# Optimising a nanobody against a DUF4279 domain, one trial at a time

The target is a DUF4279 domain-containing protein from the Telluria group. The binder is a nanobody, a single antibody domain that recognises its partner mainly through three loops, CDR1 to CDR3. The effect of every sequence change was inferred from how a structure prediction model rated the interface, so poses and outcomes alike are computed, not measured.

Target sequence: MDHIIKVCFVLIGTEMLPAEISQKTGISPSREFRRGERNAAKDLPRQNIWALDSDLESDEVLEHWNKLKPVLNGARDTIREIAKSGAAKFTVVIESQHRLPSIIIPSSMAEFAGFVNAVIDIDHLQ

Starting nanobody: DVQLQESGGGLVQAGGSLRLSCAASGSLSSFYAVGWWRQAPGKEREFVARINSGGDTYLADSVKGRFTISIDSAENTLALQMNRLKPEDTAVYYCFAIGRSDYWGQGTQVTVSS

Co-folded model of the target and the binder:
Amino acid sequence: MDHIIKVCFVLIGTEMLPAEISQKTGISPSREFRRGERNAAKDLPRQNIWALDSDLESDEVLEHWNKLKPVLNGARDTIREIAKSGAAKFTVVIESQHRLPSIIIPSSMAEFAGFVNAVIDIDHLQ
Amino acid sequence: DVQLQESGGGLVQAGGSLRLSCAASGSLSSFYAVGWWRQAPGKEREFVARINSGGDTYLADSVKGRFTISIDSAENTLALQMNRLKPEDTAVYYCFAIGRSDYWGQGTQVTVSS
Repeated sequence: MDHIIKVCFVLIGTEMLPAEISQKTGISPSREFRRGERNAAKDLPRQNIWALDSDLESDEVLEHWNKLKPVLNGARDTIREIAKSGAAKFTVVIESQHRLPSIIIPSSMAEFAGFVNAVIDIDHLQ
Repeated sequence: DVQLQESGGGLVQAGGSLRLSCAASGSLSSFYAVGWWRQAPGKEREFVARINSGGDTYLADSVKGRFTISIDSAENTLALQMNRLKPEDTAVYYCFAIGRSDYWGQGTQVTVSS
């Protein structure tokens, strides 16, 4: 592969604690951290974080989305409510040693993002 | 390296109003969400209000109908208009911004006397 793509869906800064997010959505996240869990005195992390990684080796966003889609769609109403007190996002990380690749965001991914008020954050690592 | 600075806190009688402001060193429109949390003595921090990048606002049930959140794009400031204040609104109010990194202000004290 000339480049590596990673896709992650994140709920951040929510009033609801990550363990409760997991319970309410029925989704087992890839990572969850309570605010201050790592270091309470320094308030680190500064936000509740709940993250689901596609955890897939593919250079196509569509394949990453196809893996996340059934899991996230099953909880879309709940995710929408939870995100209201914080933010929701997809993080698309692109690692490329050469030319920056074109990135195609599937229409159903954009629709889901719009429904839960998620941003799509594309991060080019070089 | 965004810095957030709250202002507008103070002492006010119950039933009164205050307007909090949060000035940012970077453009507020570049964040996924900006808003306010508060922490009363002896209590855990609680959510108050936020605006997302699409302009949608969300307020906690405890402040709906009394508080309004807005952004002044010309001044690059976030505001919280707090009306019909109650003693239970007494807290340190923190401005926050969620972007690629998390940013918090130092907080401003609001005290509502009966």

Numbering is sequential along each chain, not an antibody scheme. In the starting pose, CDR1 Tyr32 lay against the target's Lys89 and Val119 and hydrogen-bonded to its Asp121. CDR2 Arg50 and Tyr58 covered target Lys84 and Ser85. In CDR3, Ile98 sat against target Ile12, Gly86 and Ala87, Arg100 formed salt bridges with target Asp121 and Asp123, and Asp102 touched target Gln47. Framework residues Trp37, Arg45, Phe47 and Trp104 extended the contact across target Thr14, Glu15, Arg35 and Arg46.

In each trial, changes were made to the template, meaning the best-ranked design up to that point.

## Trial 1: Phe96→Leu + Asp102→His

Together, these CDR3 changes to the starting design were predicted to be strongly deleterious, and the template stayed as it was. Phe96 had only grazed target Gln47, while Asp102 lay against it. The variant's pose was too uncertain to show what either new side chain did, so the loss cannot be explained from contacts or assigned to one change.

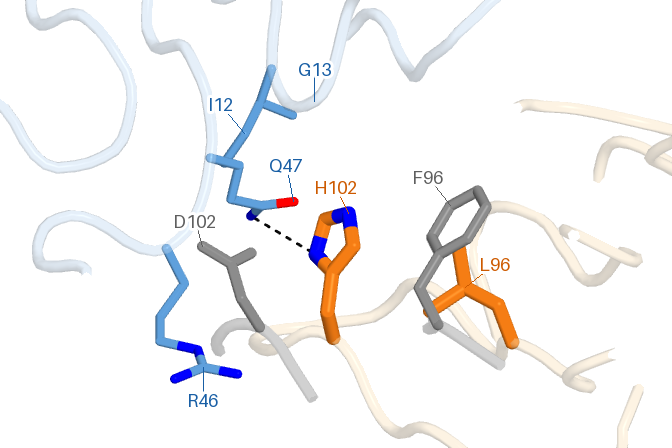
Close-up of Phe96→Leu and Asp102→His, with old side chains in gray, new ones in orange, and target Ile12, Gly13, Arg46 and Gln47 in blue. Dashes in these pictures mark polar contacts in a single prediction; the text follows the consensus of the predictions, so the two can differ.

## Trial 2: Arg100→Gly + Asp102→Leu

This pair ranked far worse than the template, which was kept. Arg100 had bridged to target Asp121 and Asp123 and hydrogen-bonded to the backbone of Ile122. Glycine has no side chain to carry a positive charge, a likely reason for the predicted loss. Leu102 may have contributed too, but the new pose was not reliable enough to tell.

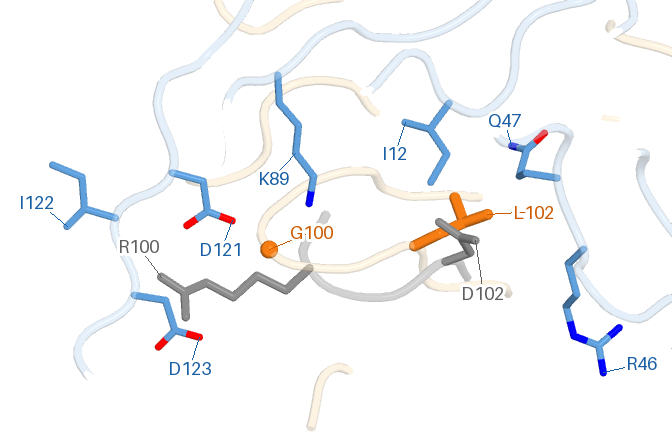
Close-up of Arg100→Gly and Asp102→Leu near target Gln47, Asp121, Ile122 and Asp123.

## Trial 3: Phe31→Met + Arg50→Ser + Ile98→Leu

The triple change was predicted to be beneficial and became the new template. Residue 31 had no steady target contact before or after. Arg50 had hydrogen-bonded to the backbone of target Lys84; Ser50 did so to both Lys84 and Ser85. Leu98 kept its contact with target Ile12 and reached Gln47, though it gave up Gly86 and Ala87. Nearby, the binder's Ser53 gained a hydrogen bond to the backbone of target Asn117. Removing a positive charge beside Lys84 may have helped, but the three changes were not separated.

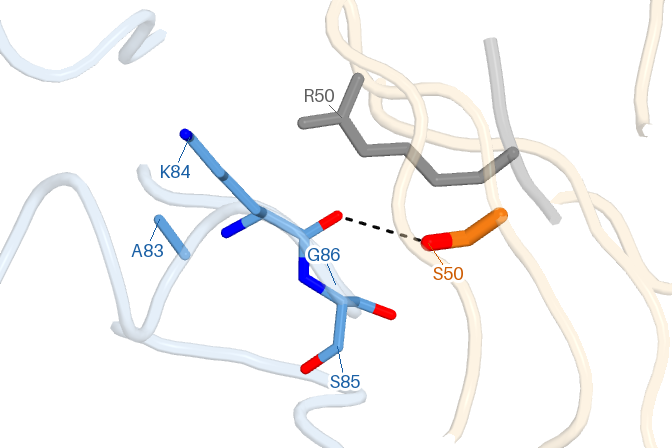
Close-up of Arg50→Ser beside target Ala83, Lys84, Ser85 and Gly86.

## Trial 4: Tyr32→Trp + Asp102→Ser

Both changes were carried forward, because the pair ranked better than the template. Trp32 held on to target Lys89 and Val119 and added Ile12, but lost tyrosine's hydrogen bond to Asp121. Asp102 had rested against target Arg46; Ser102 instead hydrogen-bonded to Gln47. Binder Trp37 and Trp104 also gained contacts, with target Thr14 and Glu15 and with Arg35 respectively. Small, polar serine plausibly suits polar Gln47, although this trial alone could not say which change mattered.

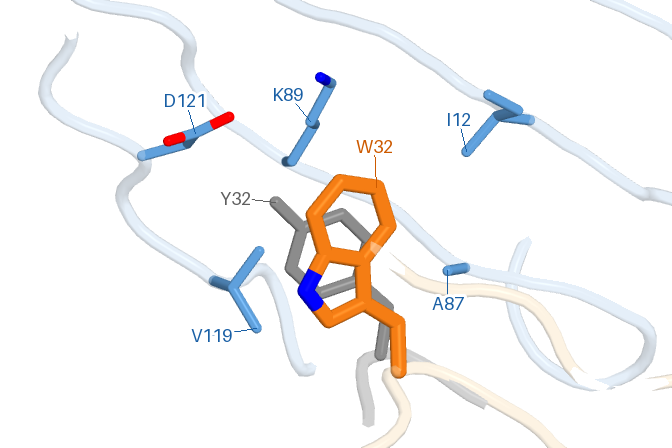
Close-up of Tyr32→Trp near target Ile12, Lys89, Val119 and Asp121.

## Trial 5: Ser50→Asn + Asn52→Met

These CDR2 changes were predicted to be neutral overall, and the template was retained. Asn50 kept the hydrogen bond to the backbone of target Lys84 and added one to Gly86, while Met52 made only glancing contacts. Tyr58 gained a hydrogen bond to target Asn117 but moved off Ser85, and Trp37 and Arg45 lost contacts with Thr14 and Arg35. These gains and losses may simply have offset one another.

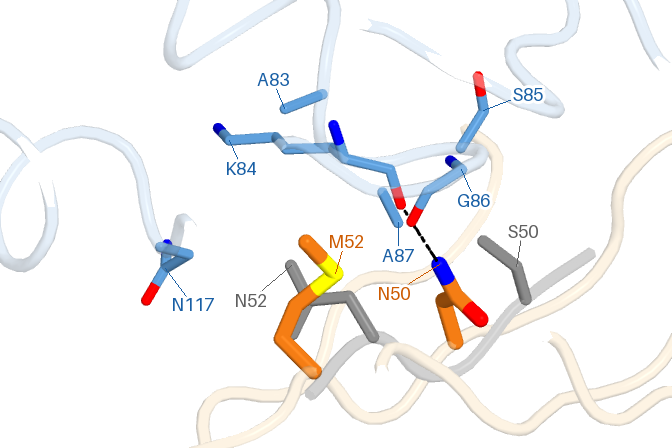
Close-up of Ser50→Asn and Asn52→Met near target Lys84, Gly86, Ala87 and Asn117.

## Trial 6: Ser102→Tyr

A single change in CDR3, this was predicted to be deleterious, so Ser102 stayed. Tyrosine spread over target Arg46 and Gln47 but gave up serine's hydrogen bond to Gln47. Elsewhere, Leu98 lost its contact with Gln47, and Trp104 its hydrogen bond to the backbone of Arg46. The bulkier side chain probably disturbed its neighbours more than its extra surface repaid.

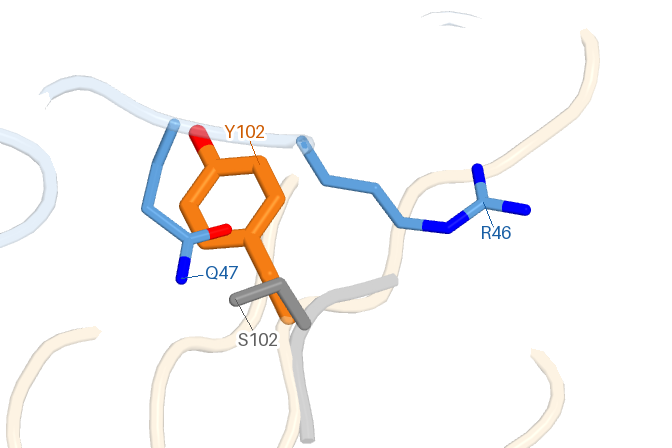
Close-up of Ser102→Tyr beside target Arg46 and Gln47.

## Trial 7: Tyr58→Val + Leu98→Lys

This combination ranked far worse, leaving the template unchanged. Tyr58 had covered target Lys84 and Ser85, and Leu98 had lain against Ile12, Gln47 and Gly86. No dependable placement emerged for either replacement. A charged lysine is a poor match for nonpolar Ile12, which may account for part of the loss; the share due to Val58 is unknown.

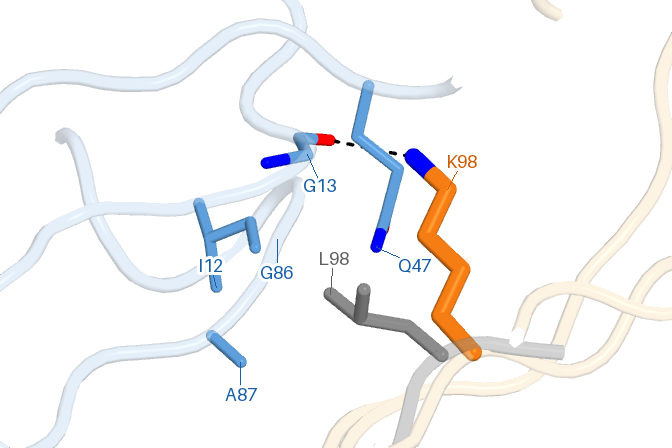
Close-up of Leu98→Lys near target Ile12, Gln47, Gly86 and Ala87.

## Trial 8: Ser102→Glu

Glutamate at this position was predicted to be strongly deleterious, and serine was kept. Glu102 lay against target Arg46 and Gln47, but serine's hydrogen bond to Gln47 was gone, as were contacts made by Trp37, Arg45 and Leu98. An acidic residue beside Arg46 might look attractive on charge alone, and the contacts do not fully explain so large a drop.

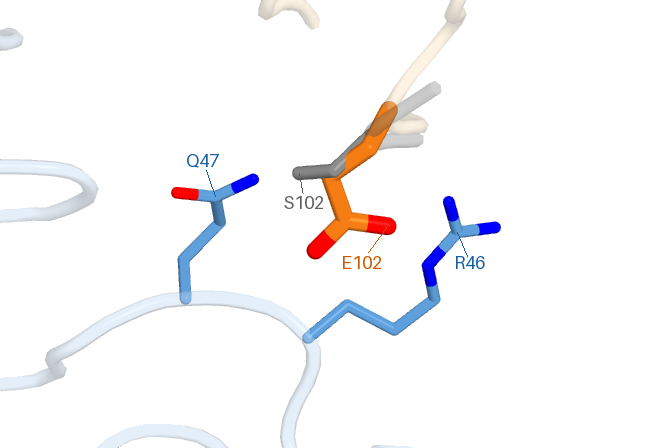
Close-up of Ser102→Glu beside target Arg46 and Gln47.

## Trial 9: Trp32→Tyr

Restoring the starting residue at position 32 was predicted to be beneficial, and the result became the template. Tyr32 hydrogen-bonded to target Lys89 and Asp121 while still covering Lys89 and Val119, at the cost of tryptophan's contact with Ile12. Tyrosine's mix of aromatic surface and polar hydroxyl probably suits this patch better.

The result also clarifies Trial 4. This design differs from the Trial 3 template only by Asp102→Ser, so that change is predicted to be beneficial by itself.

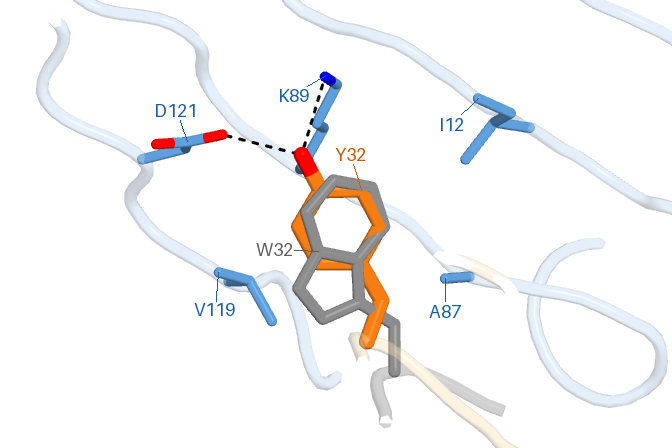
Close-up of Trp32→Tyr near target Ile12, Lys89, Val119 and Asp121.

## Trial 10: Tyr32→Ser + Leu98→Ala + Arg100→Gly

The three changes together ranked far worse, and none was adopted. They cut back the hydrogen-bonding aromatic at 32, the nonpolar contact at 98 and the salt bridge to target Asp121 at 100. Losing that much side chain at once probably left too little to hold a defined pose, and none could be read with confidence. The individual contributions remain unresolved.

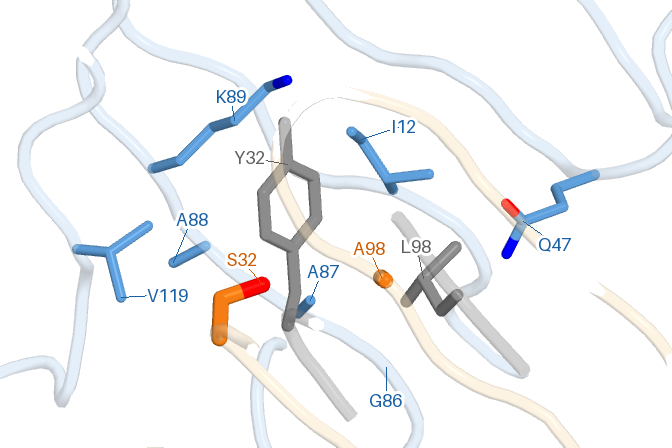
Close-up of Tyr32→Ser and Leu98→Ala near target Ile12, Gln47, Ala87, Lys89 and Val119.

## Trial 11: Tyr32→Asp + Ser50→Pro + Tyr58→Phe

This set was predicted to be strongly deleterious, and the template was left intact. All three original side chains formed hydrogen bonds: Tyr32 to target Lys89 and Asp121, Ser50 to the backbone of Lys84, and Tyr58 to Asn117. Proline and phenylalanine side chains cannot replace such bonds, a probable factor, but the uncertain pose does not show which change did most harm.

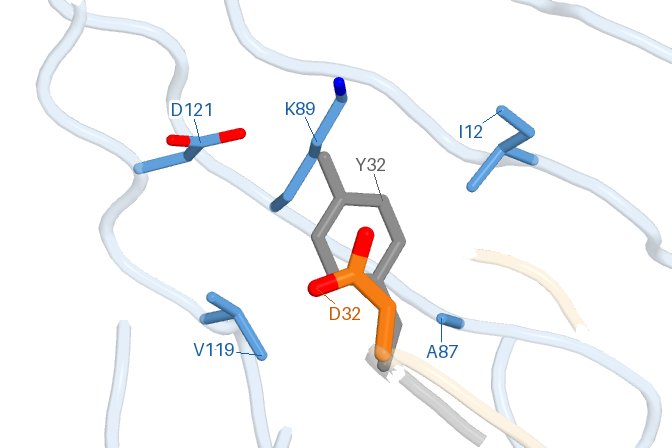
Close-up of Tyr32→Asp, laid onto the earlier design's pose, near target Lys89, Val119 and Asp121.

## Trial 12: Arg100→Tyr

Tested alone, this change ranked far worse than the template, so Arg100 was kept. The arginine had lain against target Asp121, formed a salt bridge with it and hydrogen-bonded to the backbone of Ile122. Tyr100 made no steady contact with the target. Lacking a positive charge, tyrosine could not replace the salt bridge, which likely explains much of the drop.

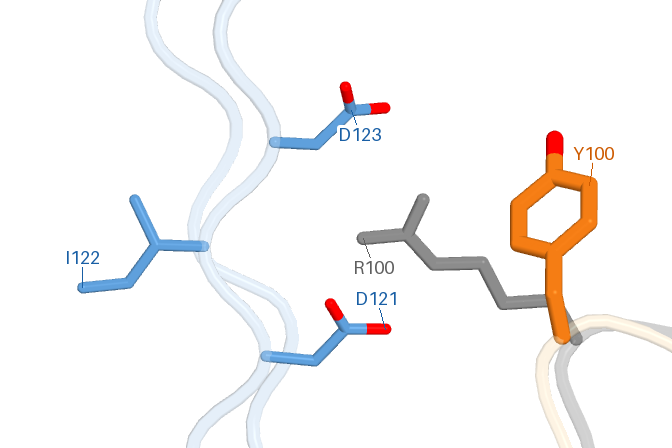
Close-up of Arg100→Tyr near target Asp121, Ile122 and Asp123.

## Trial 13: Leu98→Tyr

Here too a lone change was predicted to be strongly deleterious, and Leu98 remained. Tyr98 touched the same target residues as leucine: Ile12, Gly13, Gln47, Gly86 and Ala87. Tyr32 lost its hydrogen bond to target Lys89, and the Phe47 backbone lost one to Glu15, yet Trp37 and Trp104 gained contacts. Tyrosine's bulk may be unwelcome, but the contacts alone do not account for the size of the effect.

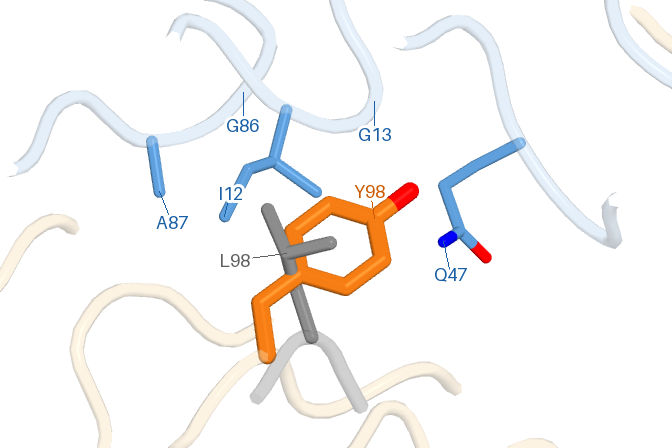
Close-up of Leu98→Tyr near target Ile12, Gly13, Gln47, Gly86 and Ala87.

## Trial 14: Leu98→His

Histidine at the same position ranked worse than leucine, and the template did not change. His98 still met target Ile12, Gln47 and Gly86 but lost Gly13 and Ala87, while Tyr32 again lost its hydrogen bond to Lys89. Histidine is more polar than leucine, probably a weaker match for the nonpolar part of this patch.

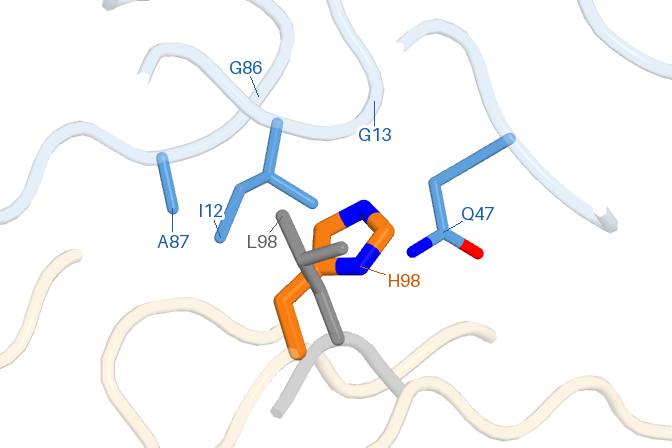
Close-up of Leu98→His near target Ile12, Gly13, Gln47, Gly86 and Ala87.

## Trial 15: Ser53→Asn + Leu98→Ala + Arg100→Tyr

This trio was predicted to be strongly deleterious and was not carried forward. Ser53 had only skimmed target Val119, whereas Leu98 and Arg100 were well engaged. Arg100→Tyr had already ranked far worse alone, so it probably contributed here. With no trustworthy pose, the effects of Asn53 and Ala98 stay open.

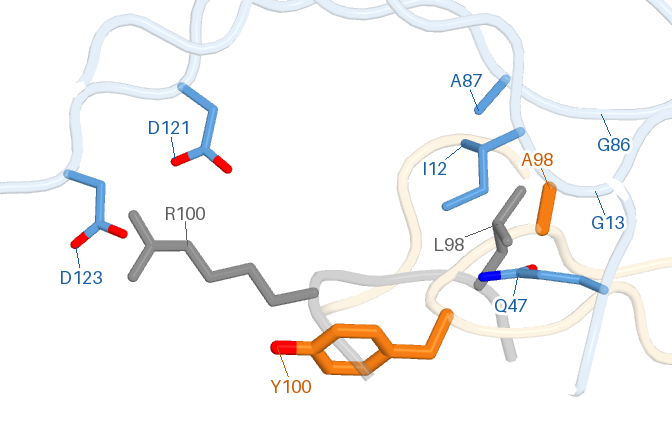
Close-up of Leu98→Ala and Arg100→Tyr near target Ile12, Gln47, Ala87, Asp121 and Asp123.

## Trial 16: Asn52→Asp + Arg100→Lys + Ser102→Asp

The combination ranked far worse, and the template stood. Asp52, like Asn52, only skimmed target Asn117. Lys100 kept the positive charge but merely brushed Asp121, without arginine's salt bridge or hydrogen bond. Asp102 met target Arg46 and Gln47 but lost serine's hydrogen bond. Charge alone therefore may not be enough at position 100, though the three changes were never separated.

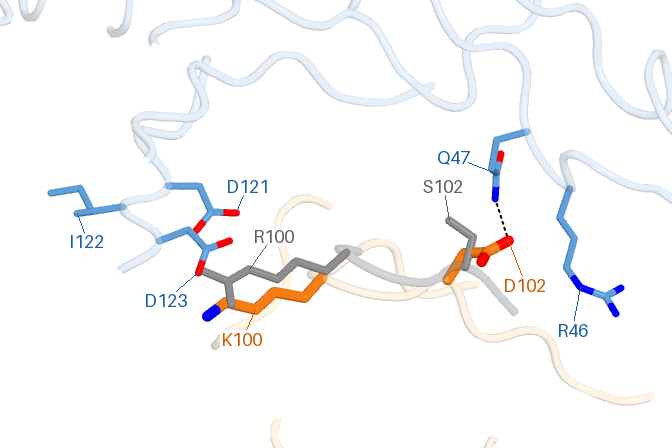
Close-up of Arg100→Lys and Ser102→Asp near target Arg46, Gln47, Asp121 and Ile122.

## The best-ranked design

The Trial 9 design finished as the overall best, predicted to rank far better than the start. It carries Phe31→Met, Arg50→Ser, Ile98→Leu and Asp102→Ser, with Tyr32 as in the original.

Final nanobody: DVQLQESGGGLVQAGGSLRLSCAASGSLSSMYAVGWWRQAPGKEREFVASINSGGDTYLADSVKGRFTISIDSAENTLALQMNRLKPEDTAVYYCFALGRSSYWGQGTQVTVSS

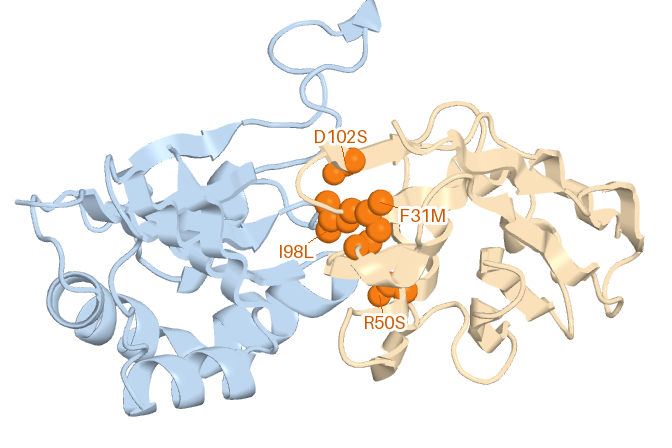
The whole final complex, with the target in pale blue, the binder in pale orange, and side chains that differ from the start as orange spheres.

## What this target wants from a binder

The predictions favor arginine at binder position 100, facing target Asp121 and the Ile122 backbone. Tyrosine failed there alone, and glycine and lysine appeared only in combinations that ranked far worse.

At position 98, they favor a mid-sized nonpolar side chain against target Ile12, Gly86 and Ala87. Leucine outranked tyrosine and histidine directly; lysine and alanine fared badly only alongside other changes, and leucine's edge over isoleucine was never isolated.

Position 102 favors small, polar serine near target Gln47. Aspartate, tyrosine and glutamate each ranked lower in comparisons that isolate them, so bulk and negative charge are best avoided, even with Arg46 close by.

At position 32, tyrosine is preferred to tryptophan, combining aromatic surface with hydrogen bonds to target Lys89 and Asp121.

The evidence for CDR2 is softer. Serine at 50 came in with a beneficial set, and asparagine was tolerated alongside Met52. Tyr58, which reaches target Lys84 and Asn117, was replaced only within losing combinations, so keeping it is the cautious choice.

Whether any of these designs truly binds remains unknown until it is tested in the laboratory.